# An antibody Fv against a PC4 domain protein

An arginine sits in a loop of our target, a positive charge in a site otherwise rich in acidic and small residues. The target is the transcriptional coactivator p15 (PC4) C-terminal domain-containing protein from Desulfobacca acetoxidans.

Here is its sequence: MVKDHDIQVGEVVKSARQTLRFSLRIFKGTKFIDIRTFSPLTEGGEPKPTAKGVSVPPHLWPEFRKVLARVDKALCEQKWLDEEDLCGDEG

And here is the starting antibody Fv: VH: EVQLVESGGGLIQPGGSLRLSCAASGLILSENVMHWVRQAPGKGLEWVSVLVTIRNKSYADSVKGRFTISRNNSKNTLYLQMNSLRAEDTAIYYCARLLPTGGLSWGQGTLVTVSS VL: DIQMTQSPSSVSASVGDRVTITCRASQGIGKDLAWYQQKPGKAPQLLIYAASNLQSGVPPRFSGSGSGTDFTLTITSLQPEDFASYYCQQMDDDGILTFGGGTKVEIK

Predicted structure:
């Protein structure tokens, strides 16, 4: 028996209709972190996953986090964002 | 168990300013599209503003340049800063969350009265 | 720039009556249409989303239909608690909302 599993961890709003969803998944015995665009159906109802996303093995997550921290610094250096945007408390 | 509670309404003279707050519980505001909708006494519903992201905000023409939507993620609170208030801004102001399935979930509202 | 025309603006009906409220969009909106009930002194409450889906807890005497530009809310057996105002609502791709002008249902 294969115990598939899907734990929604959180979402980032992409647009008025789409989110980027972070999930912990087990599919056919394989564990992964799924980061994927979800979109509404034209007929309504619960949003569905799209083909746009990435699956990260859990053992790679520590290094993934380190690279994300470097992305934060690079965004600020390029002035695409500032540190207030990353803190989230300043408008 | 989601709750949206508006506050900060009151009586103000024309030209004045108020900041409305919407405290959220049972949801994370930064993961949701949030709206302000108002209703003048005896009138219909009027959309005021939407916060899609901190860099993607929209306003009704009637309030553009005078009102600012914002949020504080650590306090899980949505705001509406209202400047240069006019008598026609008199209304109950509702905070509303866009549901994933479509449609809105509403707070209870806070009354703003602009009168000299 | 989508306009929503809601009719009638008011209706008087007896308990047990069938009440029909319509909304017309100025351009096609698919099924992206919600209906709300608002009782006096209360916040609006979602009745129907995506034109025809009943929100949880909504009595089955409420139904919605339509697609494109013409939409209908029907109450098949009006009850005393259905005295309220009703609004349709559309959201565009930028998150901008448009409400219908509302329909006040009075029970006599």
């Amino acid at each position: 028996m294969v115990k598939d599993h899907d734990i929604q961890v959180g979402e980032v709003v992409k647009s008025a209709r789409q989110t980027l969803r972070f999930s912990l998944r087990i599919f056919k015995g394989t564990k992964f972190i799924d980061i994927r665009t979800f979109s509404p159906l034209t007929e309504g109802g619960e949003p569905k996953p799209t083909a746009k996303g990435v699956s990260v093995p859990p053992h790679l997550w520590p290094e993934f986090r380190k690279v994300l921290a470097r992305v934060d610094k690079a965004l600020c250096e390029q002035k695409w964002l500032d540190e207030e945007d990353l803190c989230g408390d300043e408008g | 168990e989601v709750q949206l509670v508006e506050s900060g309404g009151g009586l103000i003279q024309p030209g004045g300013s108020l900041r409305l707050s919407c405290a959220a519980s049972g949801l994370i505001l930064s993961e949701n599209v949030m709206h302000w909708v108002r209703q003048a006494p005896g009138k219909g519903l009027e959309w005021v503003s939407v916060l899609v992201t901190i860099r993607n905000k929209s306003y009704a023409d009637s309030v553009k340049g005078r009102f600012t939507i914002s949020r504080n993620n650590s306090k899980n609170t949505l705001y509406l800063q209202m400047n240069s208030l006019r008598a026609e801004d008199t209304a109950i102001y509702y905070c509303a969350r866009l549901l994933p399935t479509g449609g809105l979930s509403w707070g209870q509202g806070t009354l703003v009265t602009v009168s000299s | 720039d989508i306009q929503m025309t809601q009719s009638p603006s008011s209706v008087s009906a007896s308990v047990g009556d069938r009440v029909t409220i319509t909304c017309r969009a100025s351009q096609g909106i698919g099924k992206d249409l919600a209906w709300y009930q608002q009782k006096p002194g209360k916040a609006p409450q979602l009745l129907i989303y995506a034109a025809s889906n009943l929100q949880s807890g909504v009595p089955p005497r409420f139904s919605g239909s339509g697609s494109g530009t013409d939409f209908t809310l029907t109450i098949t057996s009006l009850q005393p608690e259905d005295f309220a105002s009703y609004y349709c609502q559309q959201m565009d791709d930028d998150g901008i909302l448009t409400f219908g002008g509302g329909t006040k249902v009075e029970i006599k």

Every structure we look at, and every verdict on whether binding rises, falls or holds, is computed rather than measured. HC and LC mark the antibody's heavy and light chains, each numbered sequentially, and residues without a prefix belong to the target. Each step edits the parent sequence, the best design so far, and is compared with it.

That arginine is R17. At the start, LC D32 and LC D93 form salt bridges with it, while the backbones of LC M91 and LC D92 hydrogen-bond to it. Elsewhere, HC R55 pairs with D85, and HC E31 hydrogen-bonds to the backbone of E11.

## The R17 loop and the CDR3s

Step 1 makes HC P100R and LC D32F, and the predicted effect is neutral. In CDR-H3, the arginine keeps the proline's contact with P47, reaches T19 and forms a salt bridge with E11. In CDR-L1, the phenylalanine gives up the salt bridge to R17 and lies against R17, P40 and T42 through G44. The LC D92 hydrogen bond also goes, so gains and losses may cancel. The parent sequence stays.

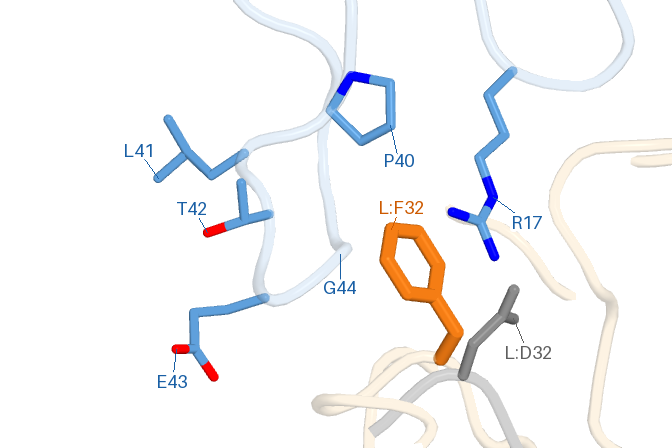
LC D32F beside R17 and P40 through G44, with the old side chain gray, the new one orange and target residues blue. These views use one predicted model apiece and draw its polar contacts as dashes; only those that persist from model to model count as bonds in the text.

Step 2 brings HC L98E and LC G95I, and computed binding goes down sharply. Both original CDR3 residues only graze A16, and the variant has no reliable placement. A charge or a branched side chain may fit poorly here, but such faint contacts explain little.

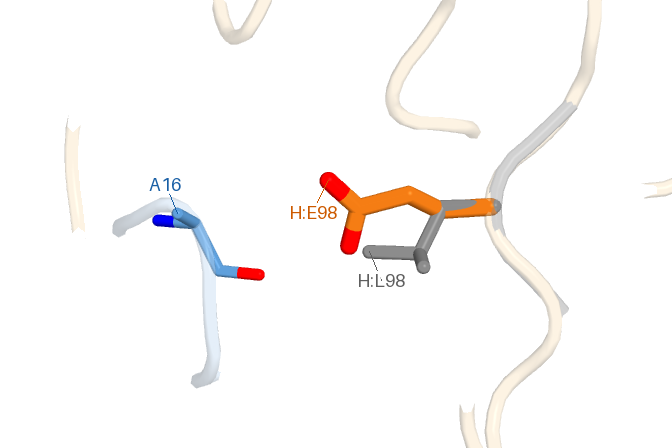
HC L98E near A16, laid onto the parent's pose.

In step 3, HC R55G with LC D93W is predicted to be strongly deleterious. These edits remove the charges that pair with D85 and R17, and the model cannot settle on a complex. Either loss could be responsible, as could the bulk of tryptophan.

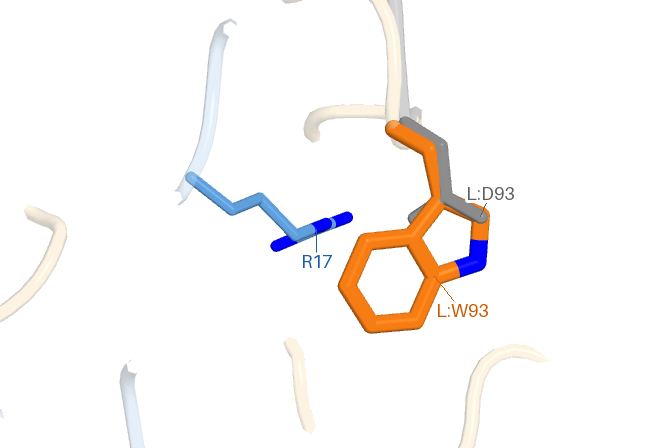
LC D93W beside R17, laid onto the parent's pose.

Step 4 combines LC M91I, LC D92S and LC G95L, and it underperforms badly in silico. No dependable pose emerges. In the parent, LC M91 and LC D92 bond to R17 through their backbones, so new side chains, including one replacing the flexible glycine near A16, may disturb the shape of CDR-L3.

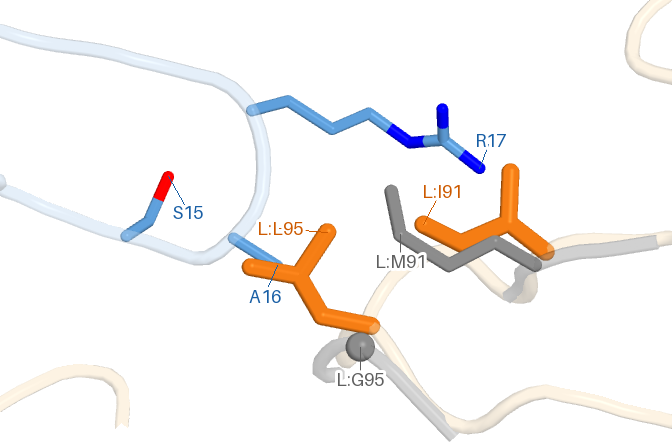
LC M91I and LC G95L by S15, A16 and R17, laid onto the parent's pose.

## The HC loops and the stretch from L41 to P47

With step 5, HC N32H, HC V52L and HC T101G, the modelled interface improves. The histidine in CDR-H1 only brushes V13, as the asparagine does, and the leucine in CDR-H2 keeps the valine's contacts with S15 and A16. The glycine trades contact with G45 and E46 for backbone-to-backbone hydrogen bonding with L41 and G44.

The pose shifts, bringing HC I54 against D85, HC N73 against G88 and HC L98 against L41, while HC P100 leaves P47. We cannot credit any single edit, and all three enter the parent sequence.

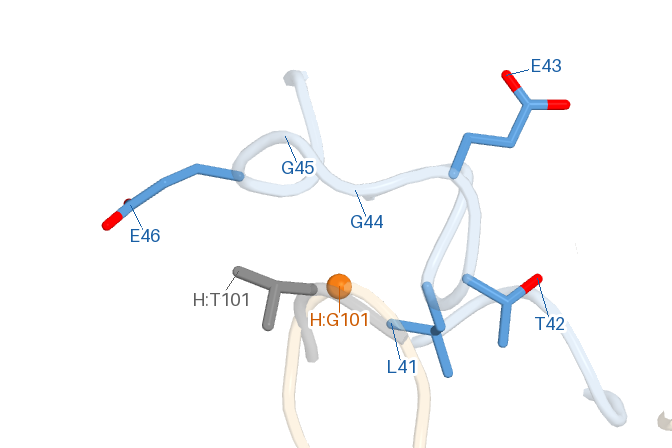
HC T101G against the target loop from L41 to E46.

Step 6 tries HC T53I, HC R55L and HC L99Y, with a strongly negative predicted effect. HC T53 and HC L99 have only marginal contact with V13 and L41, but HC R55 rests against L81 and pairs with D85. Leucine cannot supply that charge, which may be why the binding mode becomes uncertain.

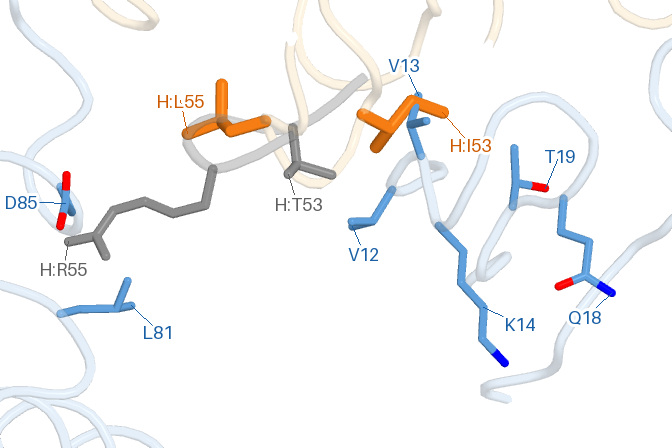
HC R55L and HC T53I near V13, L81 and D85, laid onto the parent's pose.

For step 7, HC V33T and HC G101V, computed binding goes down. The more polar threonine in CDR-H1 loosens a hydrophobic contact with V13. The valine touches E46 but lacks the glycine's bonds to L41 and G44. The pose moves, and HC E31 loses its hydrogen bond to E11, so the cost could come from either loop.

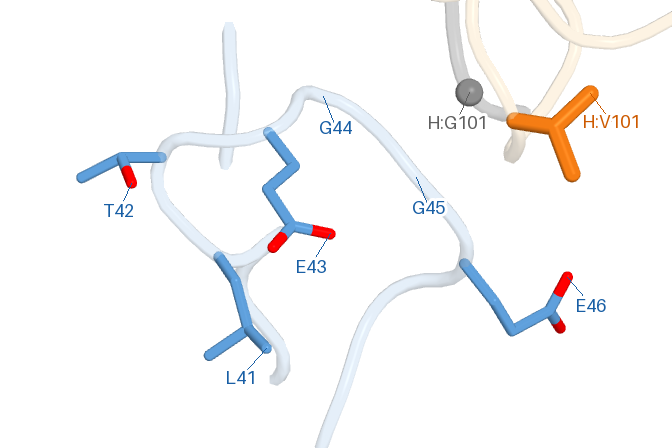
HC G101V alongside L41 through E46.

Step 8, HC S30Q with HC G101T, outperforms the parent in silico. The serine skims E11, V12 and V13, and the glutamine skims only V13. The restored threonine gives up the glycine's bonds and lies against G45 and E46. HC L98 leaves L41 and T42, but HC P100 returns to P47, the backbone of HC N73 bonds to D89, and LC N53 bonds to the backbone of E43.

So the glycine's hydrogen bonds appear dispensable. The gain may lie in the overall fit, though neither edit is isolated. Both are carried forward.

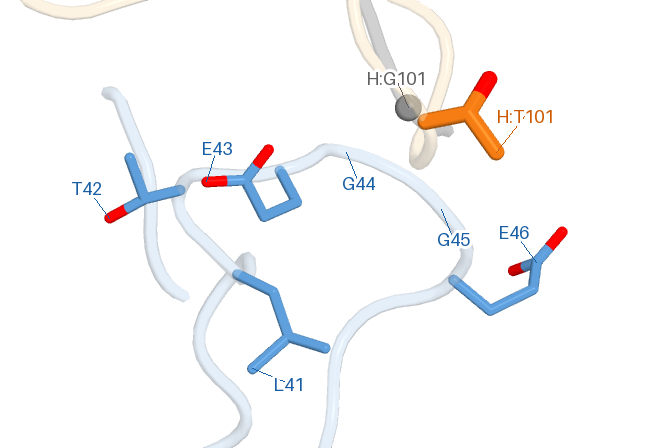
HC G101T alongside L41 through E46.

## Around A16 and the acidic residues

Step 9 introduces LC M91F, LC D92K and LC D94A, and the modelled interface deteriorates severely, leaving no trustworthy pose. In the parent, LC M91 lies against A16 and R17, LC D92 bonds to R17, and LC D94 just reaches A16. Removing two acids and adding a lysine plausibly makes CDR-L3 less welcoming to an arginine, and the rigid ring may crowd it.

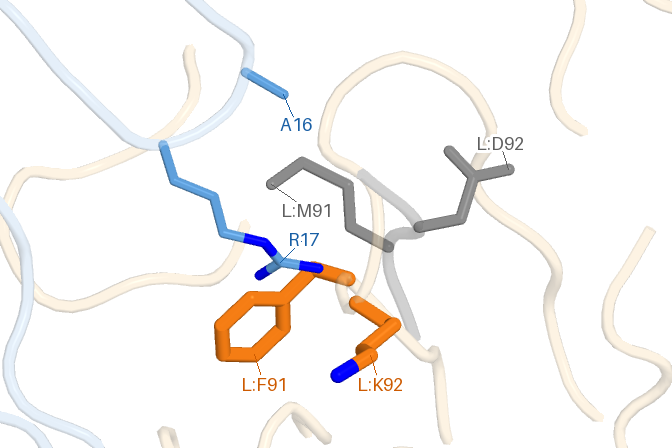
LC M91F and LC D92K by A16 and R17, laid onto the parent's pose.

Step 10 makes HC I54V, HC L98A and LC D94Y, and the predicted effect is strongly negative. The shorter valine nearly loses D85, the alanine loses the leucine's faint touch on A16, and the tyrosine only grazes A16, like the aspartate. HC N72 also leaves D89, and the LC M91 side chain comes away from R17.

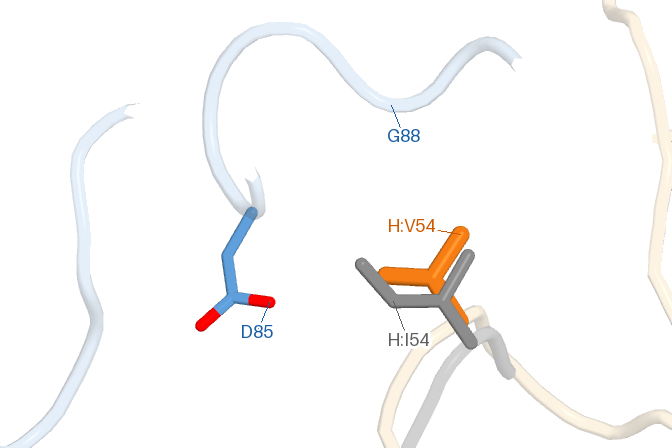
HC I54V near D85 and G88.

In step 11, HC E31A, LC K31H and LC D92E send computed binding far down. Alanine cannot make the HC E31 side-chain bond to the E11 backbone. Histidine, mostly uncharged, is a poor substitute in the LC K31 salt bridge with E43, and glutamate lengthens a residue whose backbone meets R17. With no credible pose, we cannot separate these explanations.

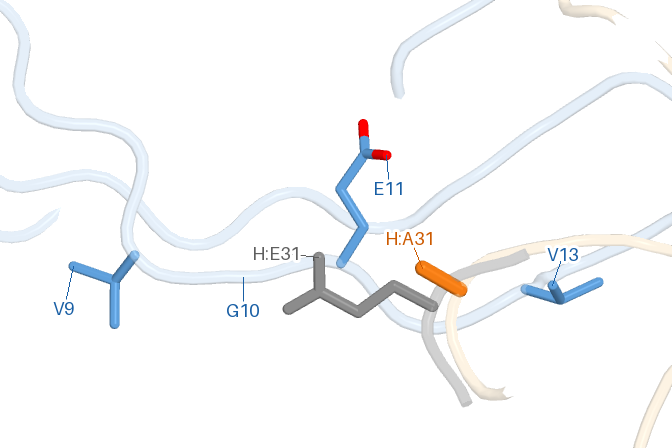
HC E31A beside V9, G10, E11 and V13.

Step 12, HC I54V with HC L98T, is predicted to be neutral, and the parent stands. Neither new residue keeps a steady hold on D85 or A16, although HC V33 now reaches A16. HC N72 and LC M91 lose the same contacts as in step 10. That step's large drop therefore more likely comes from HC L98A, LC D94Y or both, for reasons the contacts do not show.

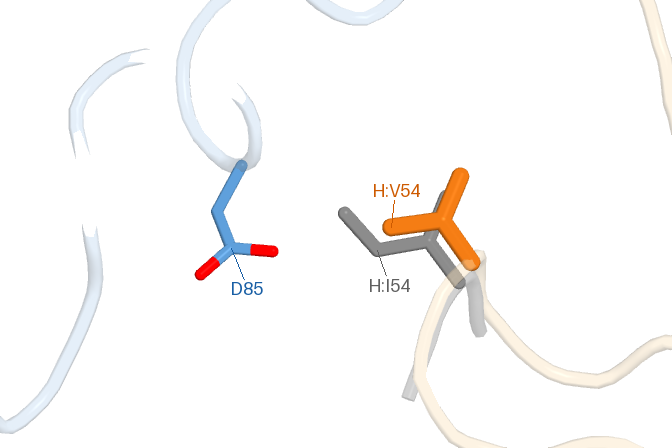
HC I54V near D85.

## CDR-H1 and CDR-H2

Step 13, HC H32N with HC L52I, underperforms in silico. The asparagine brushes V13 just as the histidine does, and the isoleucine adds S15 to the leucine's contact with A16. Meanwhile HC N73 loses its bond to D89. Isoleucine branches closer to the backbone and might alter the fit, but either edit could be the cause.

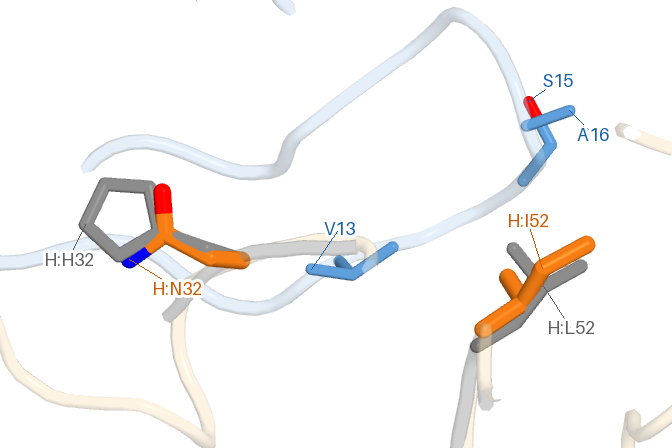
HC L52I and HC H32N by V13, S15 and A16.

Step 14 repeats HC H32N and HC L52I and adds HC K57I, and the predicted effect is strongly negative. The repeated edits make the same contacts as before, and neither lysine nor isoleucine at HC 57 steadily touches the target. Yet HC E31 loses G10 and its bond to E11, and HC N72 loses D89. The extra drop points to HC K57I, perhaps through loop shape or lost positive charge against an acidic site.

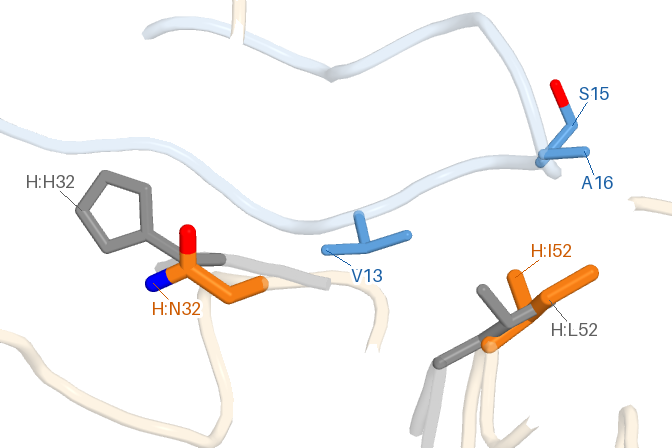
HC L52I and HC H32N by V13, S15 and A16, in the variant that includes HC K57I.

With HC T53V and HC I54S in step 15, the modelled interface deteriorates greatly, and the antibody finds no convincing position. The threonine near V13 loses its hydroxyl, and the isoleucine against D85 becomes small and polar. Since step 12 tolerates losing that D85 contact, a change in CDR-H2 conformation seems a likelier explanation.

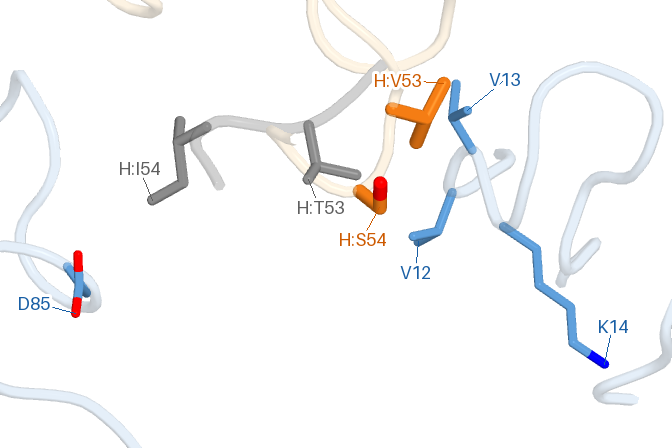
HC I54S and HC T53V near V12, V13, K14 and D85, laid onto the parent's pose.

Step 16 pairs HC E31D with HC P100A and is predicted to be deleterious. The aspartate keeps G10, E11 and the hydrogen bond, and the alanine still meets P47. The contacts do not explain the decline, though shorter reach or a looser CDR-H3 might.

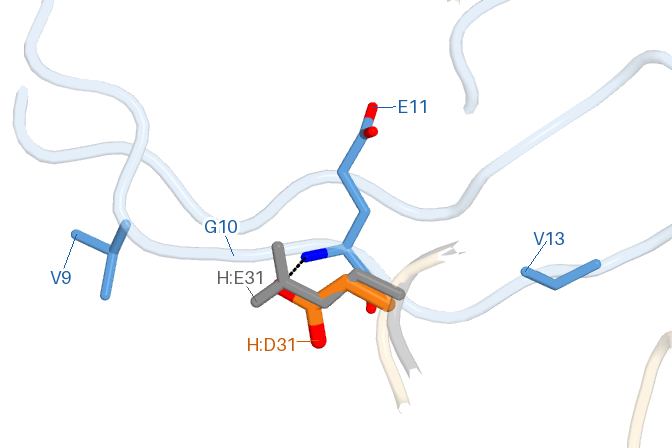
HC E31D beside V9, G10, E11 and V13.

Step 17 makes HC L52F, HC R55K and LC D93S, and computed binding falls steeply, with no reliable complex. Phenylalanine may be too large against A16. Lysine keeps the charge facing D85 but lacks arginine's broad hydrogen-bonding group, and serine cannot form a salt bridge with R17.

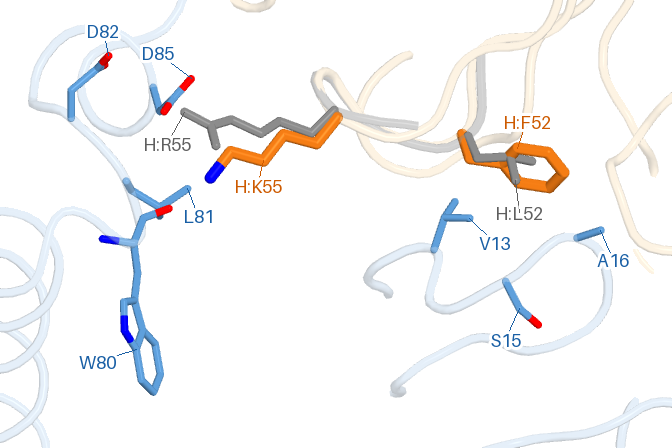
HC R55K and HC L52F near A16, L81 and D85, laid onto the parent's pose.

## The whole interface

The best design comes from step 8: VH: EVQLVESGGGLIQPGGSLRLSCAASGLILQEHVMHWVRQAPGKGLEWVSVLLTIRNKSYADSVKGRFTISRNNSKNTLYLQMNSLRAEDTAIYYCARLLPTGGLSWGQGTLVTVSS VL: DIQMTQSPSSVSASVGDRVTITCRASQGIGKDLAWYQQKPGKAPQLLIYAASNLQSGVPPRFSGSGSGTDFTLTITSLQPEDFASYYCQQMDDDGILTFGGGTKVEIK

It differs from the start by HC S30Q, HC N32H and HC V52L. It outperforms the start in silico, and its predicted interface is moderately confident.

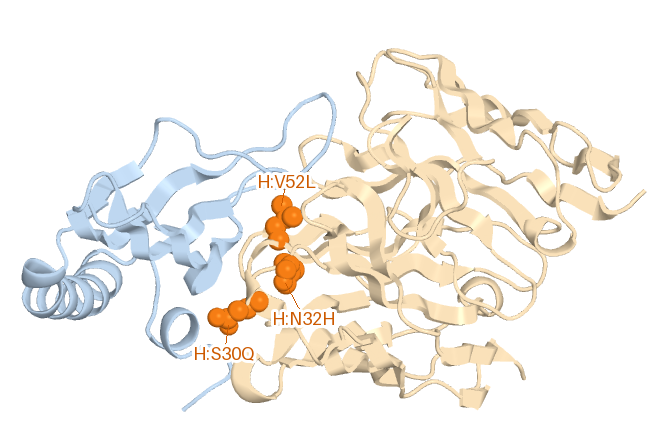
The final complex, with the target pale blue, the binder pale orange and side chains that differ from the start as orange spheres.

What does this target want? Since every step combines edits, our conclusions about single positions are inferences. Around R17, the predictions favor an acidic pocket with LC D93 and an intact CDR-L3 backbone at LC M91 and LC D92. LC D32 contributes too, though an aromatic residue is tolerated there alongside HC P100R.

For the target's acids, they favor positive partners: HC R55 for D85 and LC K31 for E43. They also favor glutamate at HC 31 for the E11 backbone, and modest hydrophobic side chains at HC V33 and HC L52 for V13 and A16. HC P100 and HC T101 cover G45 through P47, while the asparagines LC N53, HC N72 and HC N73 meet E43 and D89.

The predictions argue against replacing HC R55, crowding CDR-L3 or stripping its acids. They also argue against treating HC T53, HC K57 or LC G95 as free positions simply because they make little contact with the target.